Editing a nanobody against a DUF2225 domain-containing protein

The surface that the nanobody covered on its target, a DUF2225 domain-containing protein from Bacilli, brought together strands near the N-terminus, cysteine-bearing loops, and part of a helix with the loop beyond it. All structures and binding effects described here were inferred by computation, and none was observed experimentally.

Target sequence: MIYELQPLYDKEVCCLFCEMPFQTKRMRSRFVRVNKIHSDFYTEYKDASLNPVFYEVDVCPHCGFASTEMFNKYFPPGTKAIILEQFQKWKTQDFGRERSVEDAIRTMKLGVLSAMLKKEKNIVIAGLCLRLAWMFRLLKDTEQERRFLEKALLQYEASYQQSDYLKTQMTDMRVLYLIGELSRRLEDEDNAIRYFSRVIQHENKSVERKLVEMAREQWHLIRDKEKVAAVN

Starting nanobody (VHH) sequence: QLQLVESGGGLVQPGGSLRLSCEASGFTNGKYRNAWYRQAPGKQRELVAFITSDGLPFYADSVKGRFTISRDNAKNTVYLQMNSLRPEDTAIYYCAKRNVENPPLGNRYWGKGTPVTVSS

A model of the two together, with the target as the first chain:
């Protein structure tokens, strides 16, 4: 190590809703060390205290509106009035410092609320709900994890039905895969098999071979459980 | 010439009311956030209230429910209605205006300030 840099740095952002600038922490990429990536893309880091996901949601200290880089800058008509009413009792709070997992959860819940009131795309809300499920998995709170996996699945399904993931970094195969994997984790094995089969046989299967491999692996886990259940 | 001129300050008893005005001149068309700040002797200037480019009002915790910010675009004037005034509201009040159309945000322009004294 040549020089001592801090893992977290201040970034100035402008609140999409109230237009006030504020400082919020980001993590320097050189300090992010991946240990394992799970089948729903939950990432384990070599140093659990250096988790960049904790900082994905910006929370304005002045008005409470929370957003991510995936938020549209445009507010549909009528939404600003609804947001103002819902946040009118906000007390000044600073989430722009170092965050605990509990802080991260609070910022993500504010992000979901903000996204819903702003009428953000289902794909945006789905991503936030999935991240909440990951935070509760980190806390080993299986009931809350399940609650937010259910919310994420509903939003990914709505996103797929409305095709609102188009023009994002999400591909058709990745949305289908996540619906299948979240269904499997929620023990809806019929839905999981349906969606994994669509990934495996997708017209773009040669382009995203890793997703096909992942879908096959999860499909086999379901088949193995069915064999055990049929014997019993 | 860009100008912000505050008026309406003065001496008032606790529990009283004042209405501050801030008239703007020389500003180009655009999206502007207007704000009121105050600075008590020996203290840092603090945000009191602001109104977004599309008219949404926001307030510091210490003044919520007592102060009201409003804007009259036809008069290029921003108001601060201050009710239930307290001695701790004593300060010089400054209006500010800032273009918020595109990041990085434009220059913030200040008025000269108008003194407000709340004393029994």
């Amino acid at each position: 190590m040549i020089y001592e840099l801090q893992p977290l740095y201040d970034k100035e952002v402008c609140c999409l809703f109230c237009e006030m600038p504020f400082q919020t922490k980001r993590m320097r990429s050189r300090f992010v060390r991946v240990n394992k990536i799970h089948s729903d893309f939950y990432t384990e880091y070599k140093d659990a205290s250096l988790n960049p996901v904790f900082y994905e949601v910006d929370v304005c200290p002045h008005c409470g509106f929370a957003s991510t880089e995936m938020f549209n800058k445009y507010f549909p008509p009528g939404t600003k009035a609804i947001i103002l009413e819902q946040f009118q009792k906000w007390k000044t709070q600073d989430f722009g410092r170092e965050r605990s997992v509990e802080d991260a959860i609070r910022t993500m819940k504010l992000g979901v609320l903000s996204a819903m009131l702003k009428k953000e795309k289902n794909i945006v809300i789905a991503g936030l709900c999935l991240r909440l499920a990951w935070m509760f998995r980190l806390l080993k709170d299986t009931e809350q994890e399940r609650r937010f996996l259910e919310k994420a699945l509903l939003q990914y399904e709505a996103s797929y039905q409305q095709s609102d993931y188009l023009k994002t970094q999400m591909t058709d195969m990745r949305v289908l895969y996540l619906i299948g994997e979240l269904s499997r984790r929620l023990e809806d094995e019929d839905n999981a098999i349906r969606y994994f089969s669509r990934v495996i046989q997708h017209e773009n299967k040669s382009v995203e071979r890793k997703l096909v491999e992942m879908a096959r692996e999860q499909w086999h886990l379901i088949r193995d459980k069915e064999k055990v259940a049929a014997v019993n | 010439q860009l100008q912000l001129v505050e008026s309406g300050g003065g001496l008032v008893q606790p529990g009283g009311s004042l209405r501050l005005s801030c008239e703007a001149s020389g500003f180009t068309n655009g999206k502007y956030r207007n704000a009121w700040y105050r600075q008590a002797p020996g203290k840092q200037r603090e945000l009191v209230a602001f109104i977004t480019s599309d008219g949404l009002p926001f307030y510091a915790d210490s003044v919520k429910g007592r102060f009201t910010i409003s804007r009259d675009n036809a008069k290029n004037t921003v108001y601060l209605q201050m009710n239930s005034l307290r001695p701790e509201d004593t300060a010089i009040y400054y209006c500010a205006k800032r273009n918020v159309e595109n990041p990085p945000l434009g220059n913030r322009y200040w008025g000269k300030g108008t003194p407000v004294t709340v004393s029994s």

Residues were numbered sequentially along each chain, without an antibody numbering scheme. In the starting model, the binder's CDR2 lay across target F17, C18, E19 and M20 and reached K80 and L84 on the helix. CDR1 met target E19 and M20, CDR3 touched C14 and P21, and the framework hydrogen-bonded to the loop running from W90 to T92. A script chose the edits, and each mutant was built on and compared with the incumbent, the best design up to that point.

The first mutant carried F50Y+S53T+P57L+L105I. Binder F50 had rested against target C18 and M20, S53 had hydrogen-bonded to target E19, P57 had grazed target L84, and L105 had covered target C14 and P21. For this mutant, predicted association was strongly disfavored relative to the incumbent, still the starting design. No reliable bound arrangement emerged. The edits at 50, 53 and 105 were conservative, which suggested a fit sensitive to small changes in shape, but losing proline might instead have altered the CDR2 backbone.

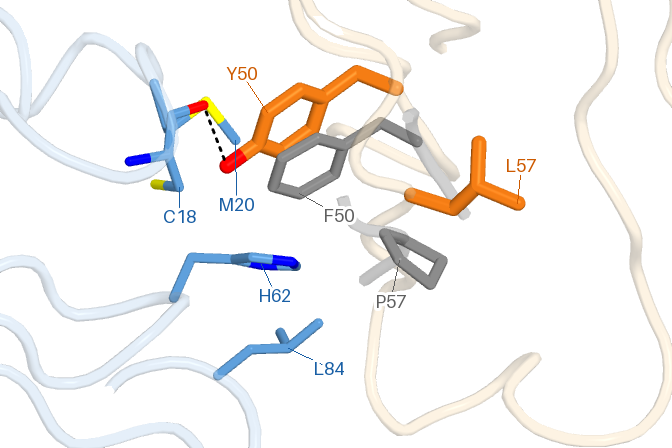
F50Y and P57L near target C18, M20, H62 and L84, with old side chains in gray, new ones in orange and target residues in blue. Dashes in these pictures mark polar contacts in a single prediction; the text follows the consensus of the predictions, so the two can differ.

In N29Y+T52S+F58N+N107F, binder N29 and N107 had lacked steady contacts, whereas T52 had touched target C18 and E19, and F58 had sat among target F17, C18, C63 and L84. The combination was predicted to be highly unfavorable for binding and was discarded. The mutant could not be placed on the target with confidence. Exchanging an aromatic ring for a small amide on a nonpolar patch was a plausible cause, although F58N was never tested alone.

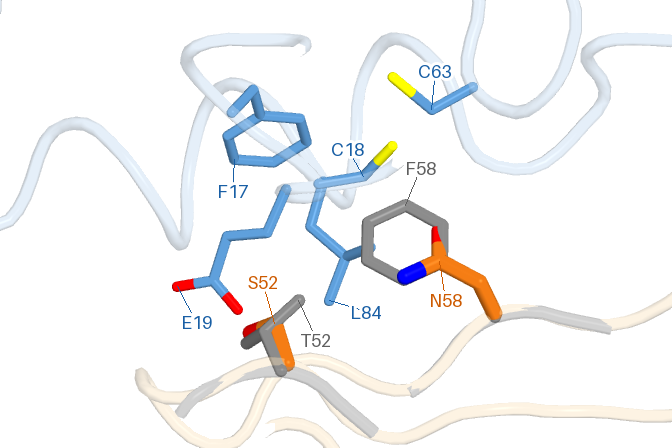
F58N and T52S, with the mutant laid onto the earlier pose, beside target F17, C18, E19, C63 and L84.

The next mutant was R33Y+T52Y+L56W+P57Y. Binder R33 had hydrogen-bonded to the backbone of target E19 and leaned on M20, L56 had lain against target F17 and K80, and T52 and P57 had made the contacts already described. Relative to the incumbent, these edits made the modelled interaction much weaker, and they were dropped. Again no dependable pose was found. Four aromatic side chains may have crowded the interface, but their individual effects could not be separated.

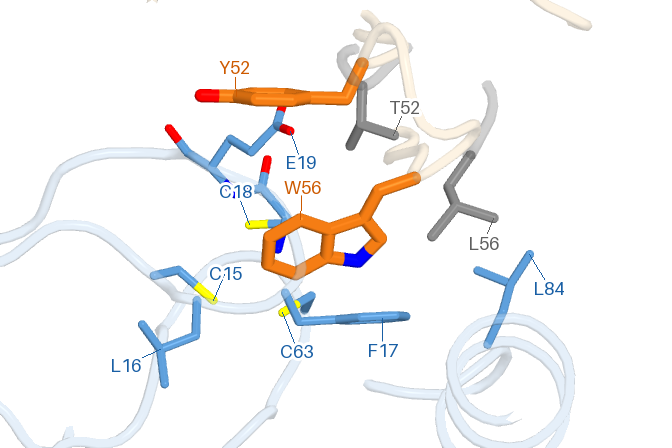
L56W and T52Y, with the mutant laid onto the earlier pose, beside target C15, L16, F17, C18, E19, C63 and L84.

N29S changed a CDR1 residue that had no lasting contact with the target. The mutant was expected to bind on par with the incumbent, which stayed in place. Serine also made no steady contact, consistent with a position outside the interface.

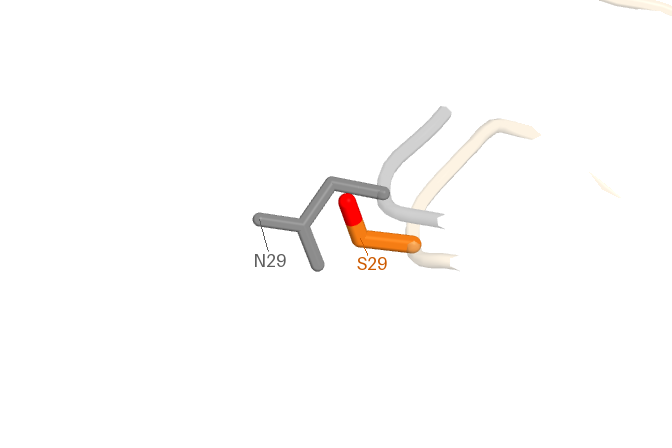
N29S, with no target residue close enough to be drawn.

P104K replaced a CDR3 proline that had not steadily touched the target. Applied to this binder, it yielded a design of about equivalent predicted affinity and was not kept. The lysine found no partner, and neighboring L105 lost its contact with target C14, apparently at little cost.

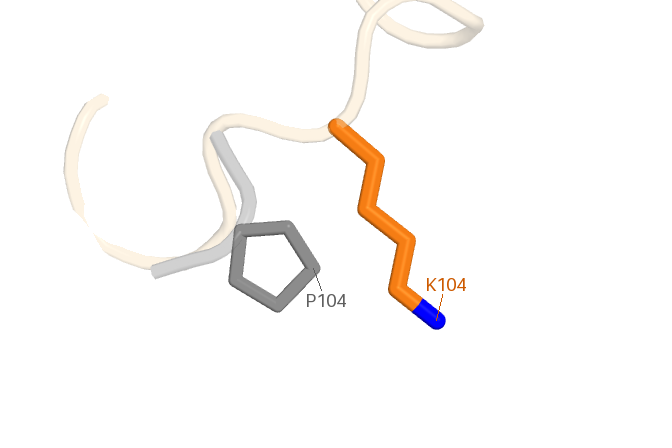
P104K, with the old binder laid onto the new pose and no target residue near enough to show.

N107F, now tried alone, altered another CDR3 residue without a regular target contact. Computed association was on par with that of the incumbent, so the starting design remained. The ring did not settle against the target, which probably explained the lack of effect.

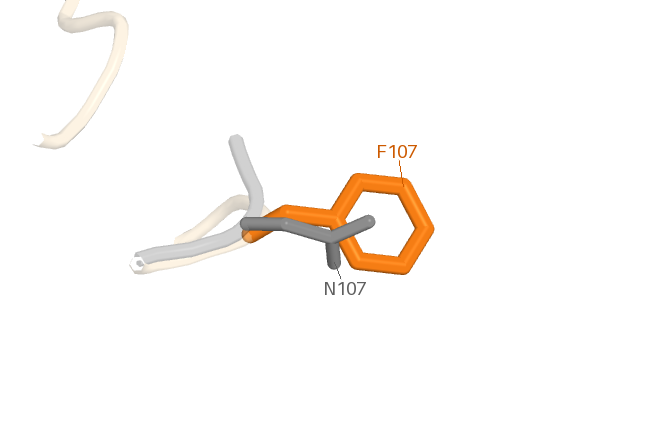
N107F, with no target residue within drawing distance.

R108Q removed the positive charge from a CDR3 position that had also made no steady contact. The edit was predicted to be favorable for binding, and this mutant became the incumbent. Glutamine did not engage the target either, so the contacts did not explain the gain. An indirect effect on charge or loop conformation was possible.

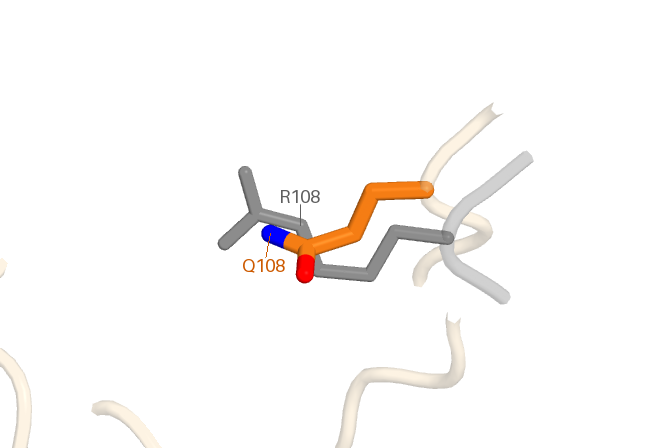
R108Q, with no target residue close enough to be drawn.

D54S altered a CDR2 aspartate that had lain against target K80 and formed a salt bridge with it, while sitting near the like-charged target E19. Relative to the incumbent, the edit made the predicted interaction weaker, and D54 was retained. Serine offered K80 only a hydrogen bond. The salt bridge thus seemed to be worth more than any relief from repulsion by E19.

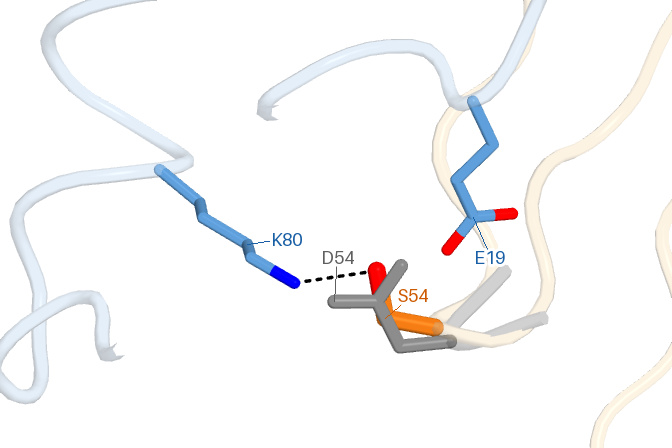
D54S beside target E19 and K80.

R33L replaced the CDR1 arginine that had hydrogen-bonded to the backbone of target E19 and touched M20. The mutant was expected to bind far more strongly than the incumbent and succeeded it, carrying R33L+R108Q. Leucine gave up the hydrogen bond and nestled against both E19 and M20. New contacts also appeared between binder L47 and target H62, binder R98 and target P21, and binder L105 and target E12. A compact nonpolar side chain probably suited the methionine and the aliphatic part of the glutamate, avoiding the cost of partly burying a charge and letting the surrounding surfaces close together.

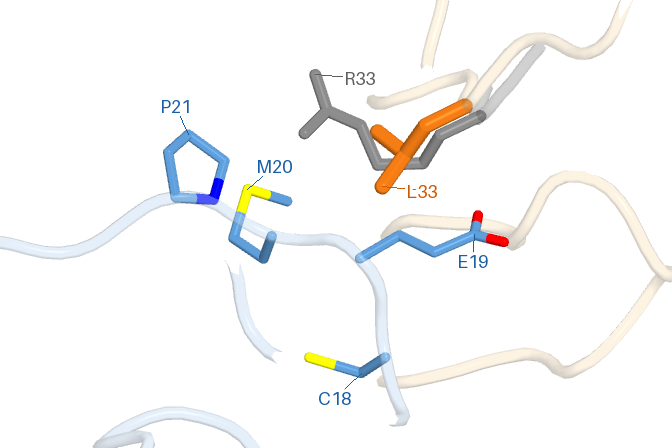
R33L beside target C18, E19, M20 and P21.

G106T added a side chain at a CDR3 position with no persistent target contact. It yielded a binder computed to be about equivalent to the incumbent and was not adopted. Threonine made no steady contact of its own, and binder L105 parted from target E12, suggesting that this contact mattered little.

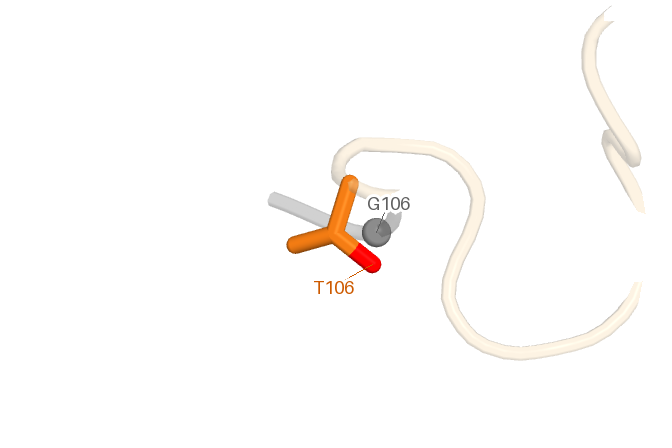
G106T, with no target residue near enough to show.

N34S+N102D+P104K+N107F combined one CDR1 edit with three in CDR3. Of the old residues, only P104 had steadily touched the target, resting on C14 in this incumbent. Predicted association was favored over that of the incumbent, and all four edits were carried forward. Binder F107 now lay against target M20 and L105 gained target V13, while S34, D102 and K104 had no steady contacts. An aromatic ring against methionine was a plausible source of the gain. However, N107F and P104K had each been neutral in the starting design, so any benefit from them presumably depended on other edits, and none of the four could be credited alone.

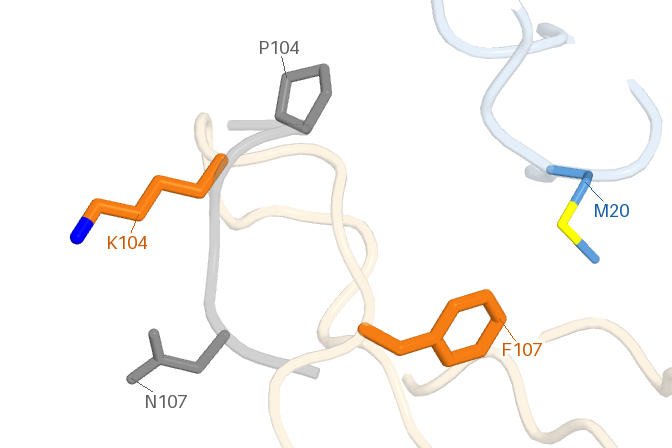
P104K and N107F with target M20, the old binder laid onto the new pose.

T52Y, previously tried in combination, replaced the CDR2 threonine that had sat against target C18 and E19. On its own it was predicted to be highly unfavorable for binding and was rejected. Tyrosine still touched E19 but no longer C18, and that glutamate lost both its hydrogen bonds with binder S53 and its contact with binder L33. The ring was probably too large for the site and disturbed the fit of its neighbors.

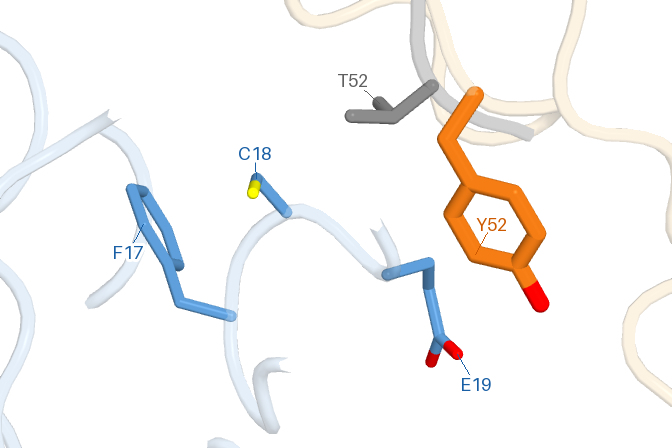
T52Y beside target F17, C18 and E19.

R98H changed the CDR3 arginine that had rested on target P21. Relative to the incumbent, it made the modelled interaction much weaker, so arginine stayed. Histidine only brushed target E19 and P21. Since R98 had shown no salt bridge to the target, its value probably lay in a long, flexible side chain that could reach the proline ring.

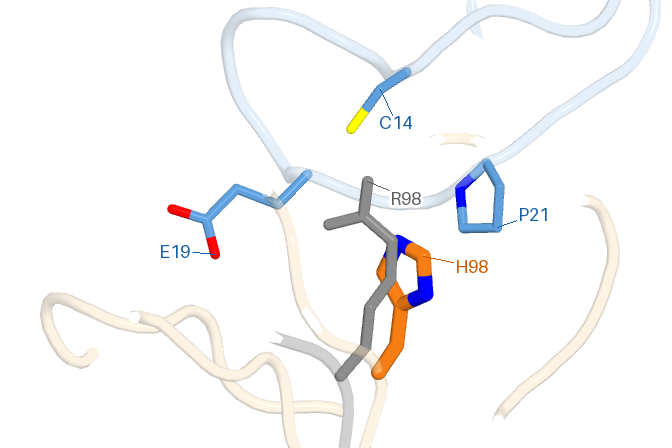
R98H beside target C14, E19 and P21.

L33R restored the original residue where leucine had been in contact with target E19 and M20. The mutant was expected to bind far more weakly than the incumbent and was set aside. Arginine touched both residues and regained its hydrogen bond to the E19 backbone, but binder V100 lost contact with that glutamate. The exchange had thus favored leucine in both directions and in different backgrounds, supporting the inference that a compact nonpolar fit outweighed the hydrogen bond.

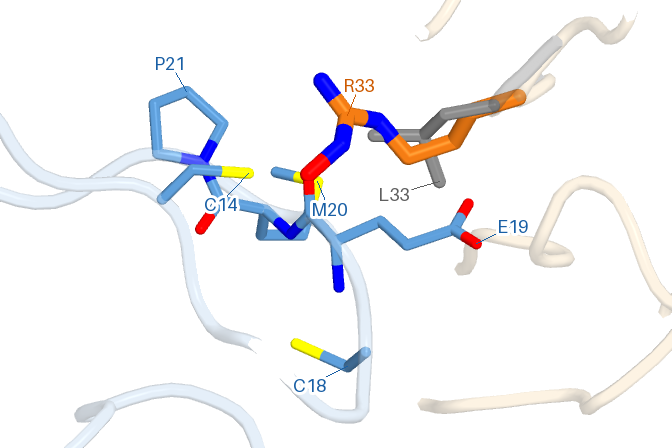
L33R beside target C14, C18, E19, M20 and P21.

The best design overall carried R33L+N34S+N102D+P104K+N107F+R108Q. It was predicted to bind far better than the starting nanobody, and its interface was modelled with confidence.

Final sequence: QLQLVESGGGLVQPGGSLRLSCEASGFTNGKYLSAWYRQAPGKQRELVAFITSDGLPFYADSVKGRFTISRDNAKNTVYLQMNSLRPEDTAIYYCAKRNVEDPKLGFQYWGKGTPVTVSS

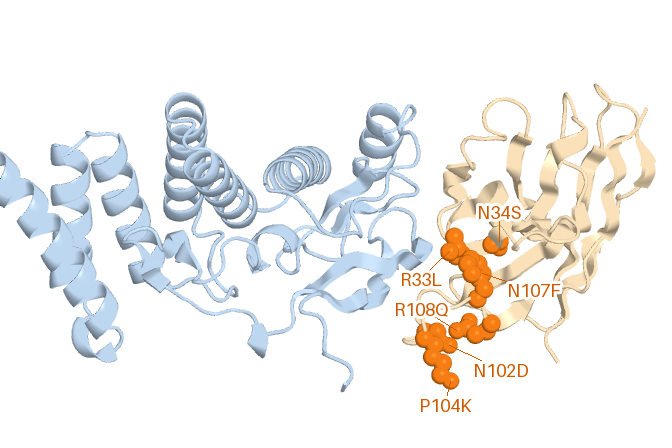
The whole final complex, with the target in pale blue, the binder in pale orange and the side chains that differ from the start as orange spheres.

Taken together, the predictions favored a binder that fitted closely around target F17 to P21. Single edits supported leucine over arginine at binder position 33, against target E19 and M20; a small threonine at 52, beside target C18 and E19; an acidic side chain at 54, paired with target K80; and the reach of arginine at 98, over target P21. Glutamine was preferred to arginine at 108 for reasons the contacts did not reveal.

The favored interface also included aromatic binder residues F50 and F107 on target M20, nonpolar L56 and F58 around target F17, and S53 hydrogen-bonded to target E19, although their separate contributions to the final design were not established. Framework D61 and K64, never edited, hydrogen-bonded to target T92 and W90, respectively. The predictions argued against a bulky ring at 52, trading the salt bridge at 54 for a hydrogen bond, shortening 98 to histidine, or returning arginine to 33, and every mutant that changed several CDR2 residues at once fared far worse.